Mutational analysis of an antibody Fv modelled against a DsrE family protein

The target was a DsrE family protein from Alphaproteobacteria, possibly a single domain of it: MHPAQDLANLPDPSLRYRVAFEITRAANDTGQVNPALDRVARFINLLGAAGVRPDPGDIVVVMHGPATPSILRDAAYETRFHQANPNSGLIAKLQQAGVAIHVCSFALANQRIERDEVAKGVTIDLAAMVTLANLQLKGWALIL

The starting binder was an antibody Fv: VH: EVQLVESGGGLVQPGGSLRLSCAASGFTIRYSEMHWVRQAPGKGLEWVAAILVKFDLTYYADSVKGRFTISADTSKNTAYLQMNSLRAEDTAVYYCSREGDIPGLDVWGQGTLVTVSS VL: DIQMTQSPSSLSASVGDRVTITCRASQDIQYDVAWYQQKPGKAPKLLIYSADRLQSGVPSRFSGSRSGTDFTLTISSLQPEDFATYYCQQGKTWPETFGQGTKVEIK

The predicted pose of the binder on its target:
């Protein structure tokens, strides 16, 4: 660990971090935690190290595309990939930290995922592009 | 046969402690959410606590935070509720329940009575 | 915390009647509602999950529906064994919460 105070663009306690993460790519292996979800946790930890704590709902994850299976319940993931969802623990921890996780309904339909196969607490939106547009128009920053 | 059996209830004075047990059979609790739900005499259901056993993540109702601790021992296939600093308003039947593959509490024990009285 | 406001608190109906019980969530919870039946001296029993999905072994006269934040349990033709108290529960966010209950009495 090097001294954070010697670096530029540190987390700024005067800002309200309303940030949307768009997650579309799958992990390379169905047994691997999705690296894009791991980056959300890393971002929150970086803010926390500087004493910055987002309010519940300030950090939003929007899942669609090939990443969509990452938010399946374990039983549904097991049916499709013959293993428990490696992301389940991370999803639960992110939600406990106040991260709002959303999934595109068109992505669910394209992959034949029923609404009761989606992990607890994940919100099903009409479309990821509408969610992302709405958030940005409301002042959320976007991280890809 | 999938079954949950609660034990450890009884009479205790205010400020006292009890530990409830919920022994599971017919499934492994490792892959389940284990819940405690209580019901005061003549009253409705009140959610108390849950543990996502695989991840050791716990959640509590505000009325019990700091006083109650939920835990699990997968080697014994048993969930626990440690209840400290008990109050009269904690008097209830305590049910153990499970959320498994479907989103709902699909298995319940028959409950154990906790009475907190001077 | 999400509040689940259940109504009515009690009702009386005859065998064969259509019975409707409602819950209102204090904020959007999508379809994350379960319904339970509890008979005196017994543990609750899951009837409906995900707002409108019937649990295995539950009679088809039970059904659930959603309109926005309003959720409904319907018993299409009340039977004598349906005398019980019914509870809704939201499972969207922690802490999970129950409605206050509805006692259904057979006239």
């Amino acid at each position: 660990m090097h001294p954070a105070q010697d670096l530029a663009n540190l987390p700024d306690p005067s800002l309200r971090y309303r940030v949307a993460f768009e997650i579309t790519r799958a992990a390379n292996d169905t047994g691997q935690v999705n690296p894009a979800l791991d980056r959300v946790a890393r971002f929150i930890n970086l803010l926390g190290a500087a004493g910055v704590r987002p309010d519940p709902g300030d950090i939003v994850v929007v899942m669609h595309g090939p990443a969509t299976p990452s938010i399946l319940r374990d039983a549904a993931y097991e049916t499709r990939f013959h293993q428990a969802n490696p992301n389940s623990g991370l999803i639960a921890k992110l939600q406990q930290a106040g991260v709002a996780i959303h999934v595109c309904s068109f992505a669910l339909a394209n992959q034949r995922i029923e609404r009761d196969e989606v992990a607890k607490g994940v919100t099903i939106d009409l479309a990821a592009m509408v969610t992302l547009a709405n958030l940005q128009l409301k002042g959320w920053a976007l991280i890809l | 046969e999938v079954q949950l059996v609660e034990s450890g209830g009884g009479l205790v004075q205010p400020g006292g402690s009890l530990r409830l047990s919920c022994a599971a059979s017919g499934f492994t609790i490792r892959y389940s959410e284990m819940h405690w739900v209580r019901q005061a005499p003549g009253k409705g259901l009140e959610w108390v606590a849950a543990i996502l056993v695989k991840f050791d993540l716990t959640y509590y109702a505000d009325s019990v935070k700091g006083r109650f601790t939920i835990s699990a021992d997968t080697s014994k296939n048993t969930a626990y509720l440690q209840m400290n600093s008990l109050r009269a308003e904690d008097t209830a039947v305590y049910y153990c329940s499970r959320e498994g593959d479907i989103p709902g509490l699909d298995v319940w024990g028959q409950g154990t009575l906790v009475t907190v009285s001077s | 915390d999400i509040q689940m406001t259940q109504s009515p608190s009690s009702l009386s109906a005859s065998v064969g009647d259509r019975v409707t019980i409602t819950c209102r969530a204090s904020q959007d919870i999508q379809y994350d509602v379960a319904w339970y039946q509890q008979k005196p001296g017994k543990a609750p029993k899951l009837l409906i999950y995900s707002a409108d999905r019937l649990q295995s072994g539950v009679p088809s006269r039970f059904s659930g529906s959603r309109s926005g934040t309003d959720f409904t349990l319907t018993i299409s033709s009340l039977q004598p064994e349906d005398f019980a108290t019914y509870y809704c529960q939201q499972g969207k966010t922690w802490p999970e919460t129950f409605g206050q209950g509805t006692k259904v009495e057979i006239k």

Structures and binding effects alike were computed from modelled interfaces, and none was measured. Binder residues are marked HC (heavy chain) or LC (light chain) and numbered sequentially along each chain; unmarked residues belong to the target.

The site combined a helical surface with charged residues and a short strand. HC CDR2 lay against the helix bearing Ser88, Gly89, Ala92, Lys93 and Gln96, and HC CDR3 met Arg73 and Ala75. Lys120 formed salt bridges with HC Glu33, HC Glu99 and LC Glu96. LC CDR2 faced Glu114, Arg115 and Asp116, while LC Gln30 and LC Lys92 bound the stretch from Gly121 to Ile124. Each design was built from the current lead, initially the starting Fv, and compared with it.

The first design combined LC Y49G and LC S50E, and its predicted affinity was lower. LC Tyr49, a framework residue, had only grazed Asp116, and glycine made no steady contact. LC Glu50 kept the backbone hydrogen bond to Arg115 but lay against Asp116, and HC Glu99 lost its salt bridge to Lys120. Bringing acids together or removing a supporting ring could have been responsible. Neither mutation was kept.

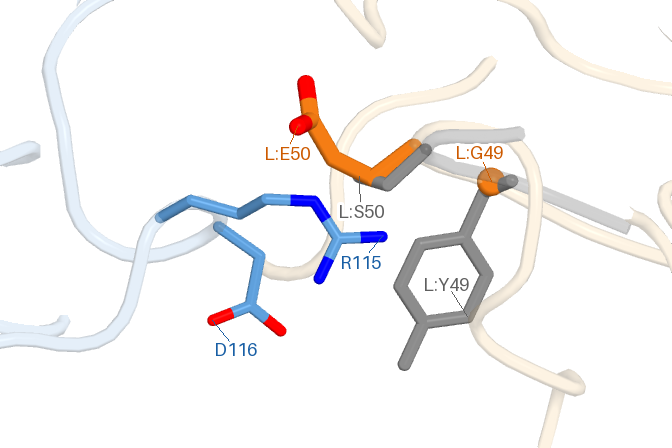
LC S50E and LC Y49G are shown near Arg115 and Asp116, with old side chains in gray, new ones in orange and target residues in blue. In every panel, a dashed line is a polar contact in that particular model; the text follows the consensus of the predictions, so the two can differ.

LC Q30L, in CDR1, was predicted to be very harmful and was discarded. LC Gln30 had rested against Thr123 and Ile124 and hydrogen-bonded to the Ile124 backbone. With leucine, the complex could not be modelled with confidence, so no new contacts could be assigned. A leucine side chain cannot form hydrogen bonds, which suggested that the amide helped position the antibody on the strand.

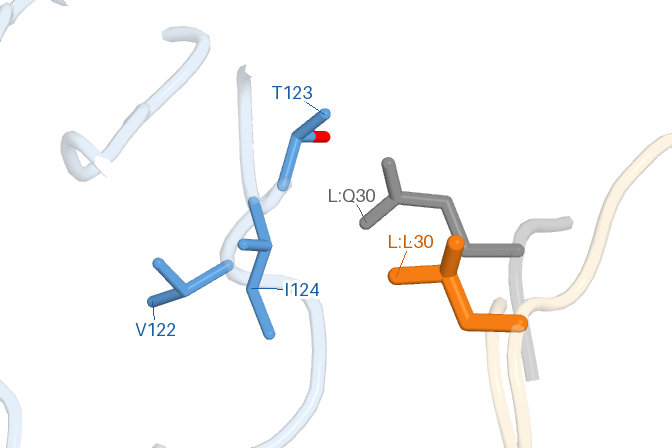
LC Q30L is shown with Val122, Thr123 and Ile124.

HC F55L together with HC Y59Q underperformed badly in silico. In CDR2, HC Phe55 had covered Ser88 and Gly89, whereas leucine reached only Gly89. HC Tyr59 had leaned on Gln96, which glutamine hardly touched. LC Lys92 also lost its hydrogen bond to the Val122 backbone. Reduced coverage of the helix was a plausible cause, although the blame could not be divided between the mutations. Both were dropped.

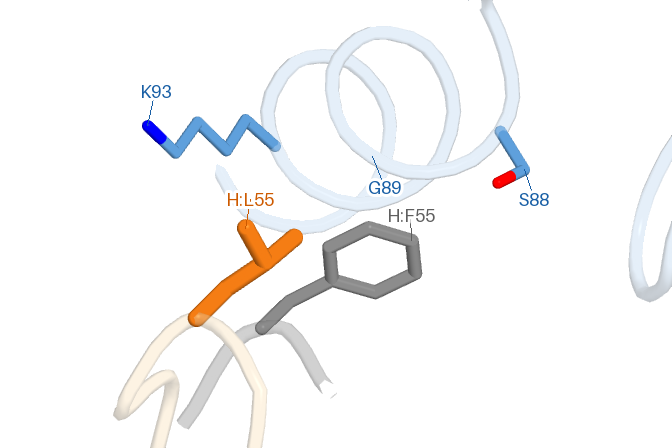
HC F55L is shown with Ser88, Gly89 and Lys93.

LC W94Y, in CDR3, was expected to enhance affinity and became the current lead. Tryptophan had simply packed against Lys120; tyrosine did so too and added a hydrogen bond, its hydroxyl being a suitable acceptor for a lysine amino group. This apparently outweighed the loss of the LC Arg53 salt bridge to Glu114 and of some LC Lys92 contacts with Gly121 and Val122.

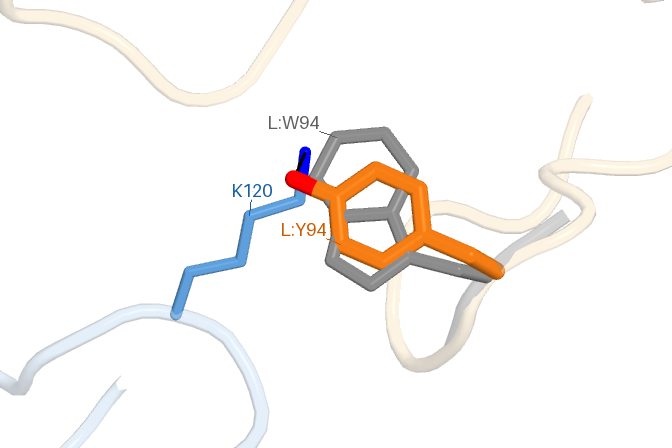
LC W94Y is shown with Lys120.

Pairing HC Y59H with LC D52L lowered predicted affinity, and the lead was unchanged. HC His59 still packed against Gln96. LC Leu52, however, had no lasting contact where aspartate had formed a salt bridge with Arg115, and LC Ser50 lost its backbone hydrogen bond to that arginine. The contacts pointed toward the missing acid, though neither mutation was tested alone.

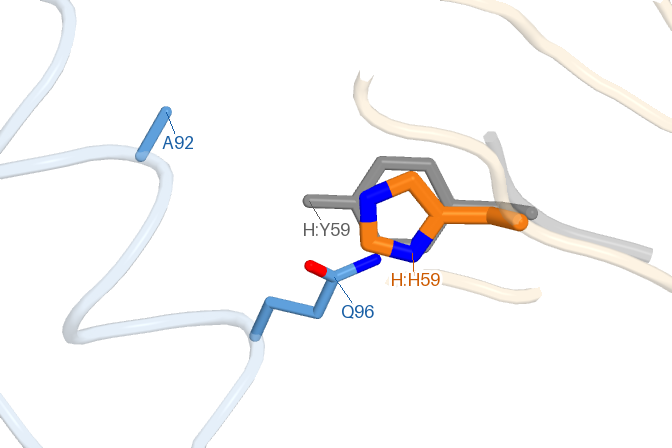
HC Y59H is shown with Ala92 and Gln96.

A design carrying LC Y31D and LC D52Q also underperformed in silico and was set aside. LC Asp31 formed a salt bridge with Arg115 in place of the tyrosine's packing, while LC Gln52 gave up the original salt bridge. The LC Ser50 hydrogen bond again disappeared, and positively charged LC Arg66 now lay near Arg115. An acid at LC position 31 seemed an inadequate replacement for the original arrangement of ring and acid.

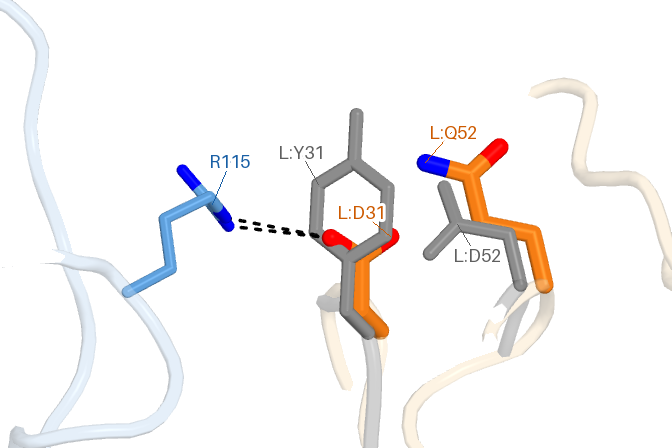
LC Y31D and LC D52Q are shown with Arg115.

HC L57Y with LC R53H was predicted to be harmful. HC Tyr57 preserved leucine's contacts with Ala92 and Lys93 and also reached Gly89, hydrogen-bonding to its backbone, but the HC Thr58 backbone hydrogen bond to Gln96 was lost. LC His53 only brushed Arg115 and Asp116, whereas arginine had formed a salt bridge with Asp116 despite the like charge of Arg115 nearby. These losses may have exceeded the gain on the helix, and the pair was not retained.

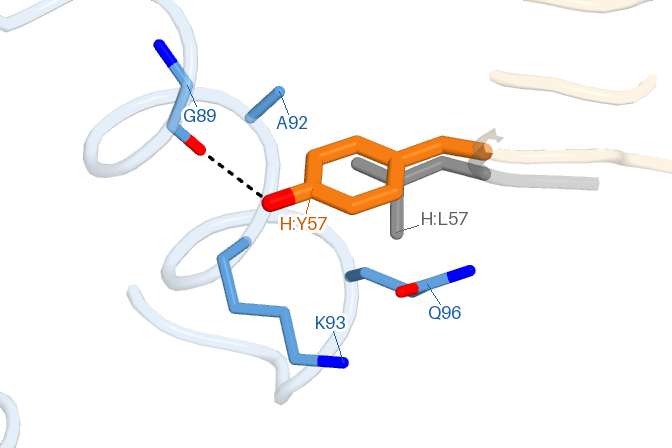
HC L57Y is shown with Gly89, Ala92, Lys93 and Gln96.

Combining HC V53A with the reversion LC Y94W was expected to reduce affinity, so LC Tyr94 stayed in the lead. Neither valine nor alanine at HC position 53 made steady contact with the target. LC Trp94 packed against Lys120 without the hydrogen bond, and LC Lys92 regained its bond to Val122. The result agreed with the earlier preference for tyrosine, although an indirect effect of alanine on HC CDR2 remained possible.

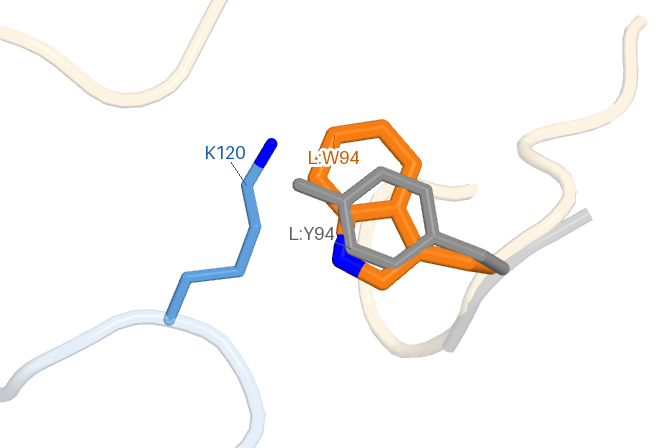
LC Y94W is shown with Lys120.

With LC Q30V, predicted affinity was much lower, and glutamine was kept. Valine scarcely reached Thr123 and Ile124 and made no hydrogen bond to the strand. Recovery of the LC Arg53 salt bridge to Glu114 did not compensate. Taken with the leucine result, this suggested that the position needed a side chain with both reach and a polar tip.

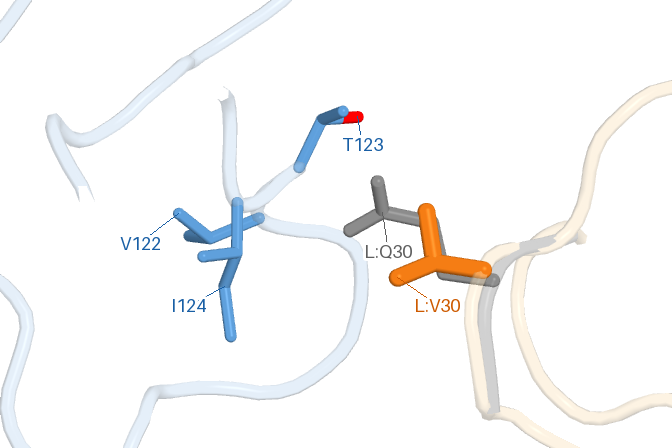
LC Q30V is shown with Val122, Thr123 and Ile124.

HC Y59F plus LC S50D underperformed the current lead in silico and was not carried forward. HC Phe59 packed against Gln96 as tyrosine had, and HC Leu57 gained contact there. LC Asp50 kept the backbone hydrogen bond to Arg115 and added a salt bridge, but also pressed against negatively charged Asp116. As with glutamate at this position, repulsion may have contributed, though a role for the missing HC Tyr59 hydroxyl could not be excluded.

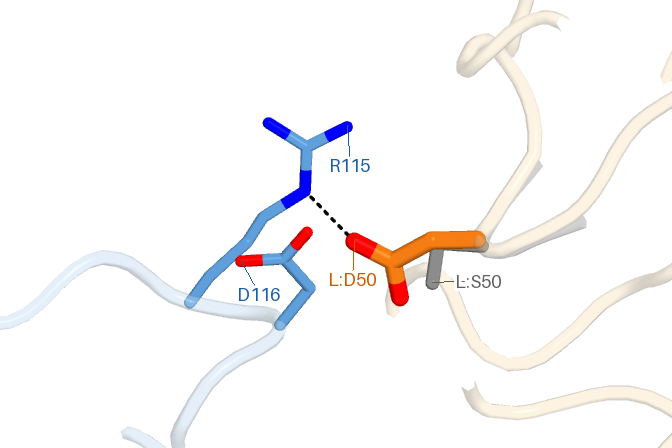
LC S50D is shown with Arg115 and Asp116.

HC K54R and HC F55W, adjacent in CDR2, were together predicted to be helpful, and both entered the lead. HC Lys54 had made only glancing contact with Ala84, but arginine formed a salt bridge with Asp74 and a hydrogen bond to the Asn85 backbone. HC Trp55 maintained the packing on Ser88 and Gly89 and added a hydrogen bond to Ser88. HC Tyr31 also came against Ala84, and HC Pro103 against Asp116. The branched guanidinium and the indole NH offered new ways to bond with this polar surface, though their contributions were not separated.

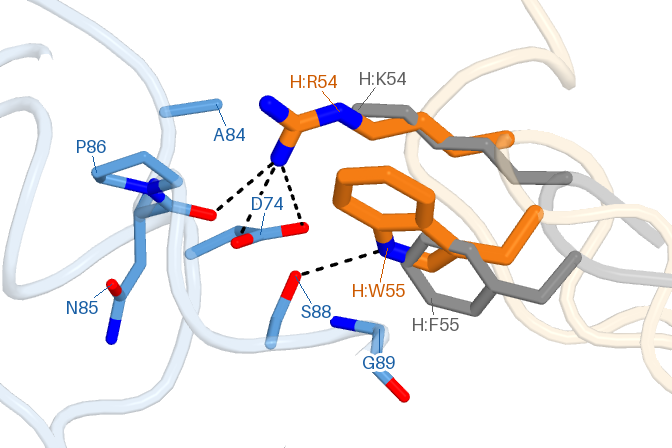
HC F55W and HC K54R are shown with Asp74, Ala84, Asn85, Pro86, Ser88 and Gly89.

Introducing HC W55Y and LC K92R gave lower predicted affinity, and neither was adopted. HC Tyr55 still covered Ser88 and Gly89 but lacked the hydrogen bond. HC Arg54 let go of Asp74 and Asn85, and HC Tyr31 of Ala84. LC Arg92 kept lysine's hydrogen bonds to Gly121 and Thr123, while adding one to the Val122 backbone and packing against Gly121. The losses thus clustered in the HC, hinting that tryptophan helped hold the neighboring arginine in place.

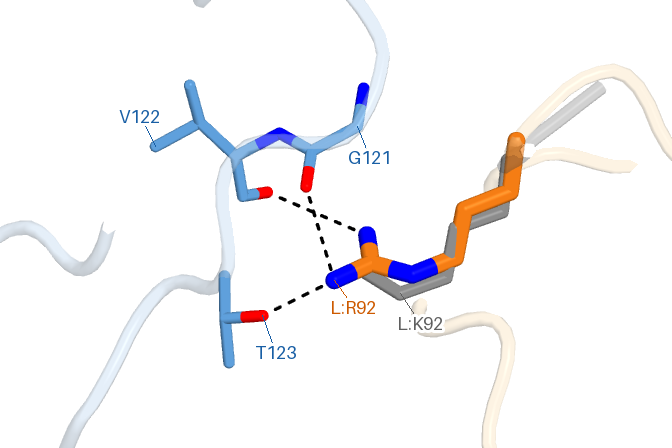
LC K92R is shown with Gly121, Val122 and Thr123.

HC I102K combined with LC Y94W outperformed the current lead in silico and replaced it. In CDR3, HC Ile102 had made a backbone hydrogen bond to Arg73; lysine instead lay against Asp116 and formed a salt bridge with it. LC Trp94 again packed against Lys120 without a hydrogen bond, and LC Lys92 recovered its bond to Val122. Because tyrosine had been favored over tryptophan in a direct comparison, the lysine was the likelier source of the gain, although it was never tested alone.

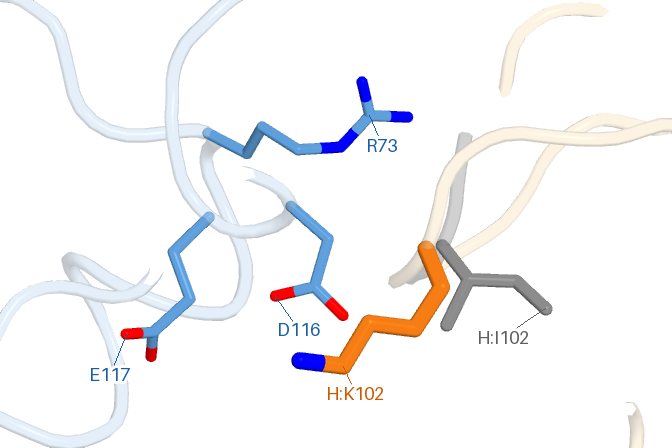
HC I102K is shown with Arg73, Asp116 and Glu117.

HC D101E was predicted to be harmless but offered no clear benefit, so aspartate was retained. Both acids packed against Ala75 without forming a salt bridge, and the extra length gained no new partner.

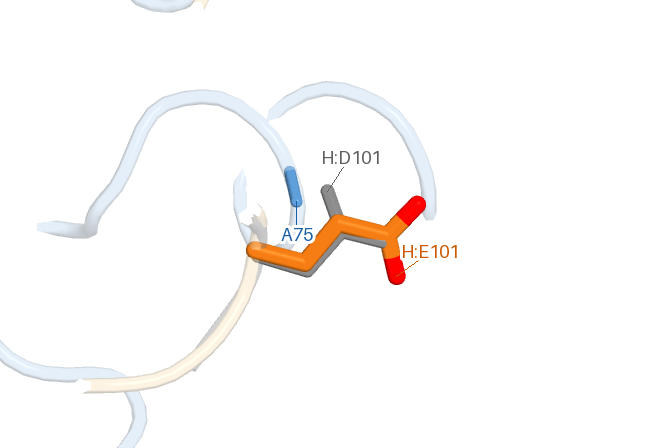
HC D101E is shown with Ala75.

The best design overall carried HC K54R, HC F55W and HC I102K, with the LC back at its starting sequence. Its interface was modelled confidently, and its predicted affinity was much higher than that of the starting Fv.

Its sequence was: VH: EVQLVESGGGLVQPGGSLRLSCAASGFTIRYSEMHWVRQAPGKGLEWVAAILVRWDLTYYADSVKGRFTISADTSKNTAYLQMNSLRAEDTAVYYCSREGDKPGLDVWGQGTLVTVSS VL: DIQMTQSPSSLSASVGDRVTITCRASQDIQYDVAWYQQKPGKAPKLLIYSADRLQSGVPSRFSGSRSGTDFTLTISSLQPEDFATYYCQQGKTWPETFGQGTKVEIK

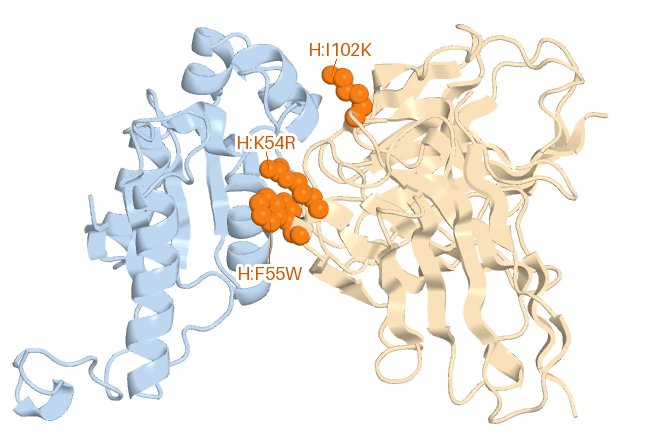
The final complex is shown with the target in pale blue, the binder in pale orange and side chains that differ from the start as orange spheres.

The predictions favored a binder that matched the target's charges locally and hydrogen-bonded to its exposed backbone. The clearest requirement was LC Gln30 at the Thr123–Ile124 strand, where both aliphatic replacements were strongly disfavored. Lys120 was held by HC Glu33, HC Glu99 and LC Glu96, which were never varied, and by an aromatic residue at LC position 94. Tyrosine was preferred there in isolation, although the best design had tryptophan.

The remaining preferences were inferred from paired mutations. Favored designs had HC Arg54 toward Asp74 and Asn85, a large ring able to hydrogen-bond at HC position 55 over Ser88 and Gly89, and HC Tyr59 against Gln96. Arg115 was best served by LC Asp52 and LC Tyr31, and Asp116 by the positive charges of HC Lys102 and LC Arg53. The predictions argued against acids at LC position 50 beside Asp116, neutral replacements for LC Asp52 and the loss of aromatic coverage along the helix.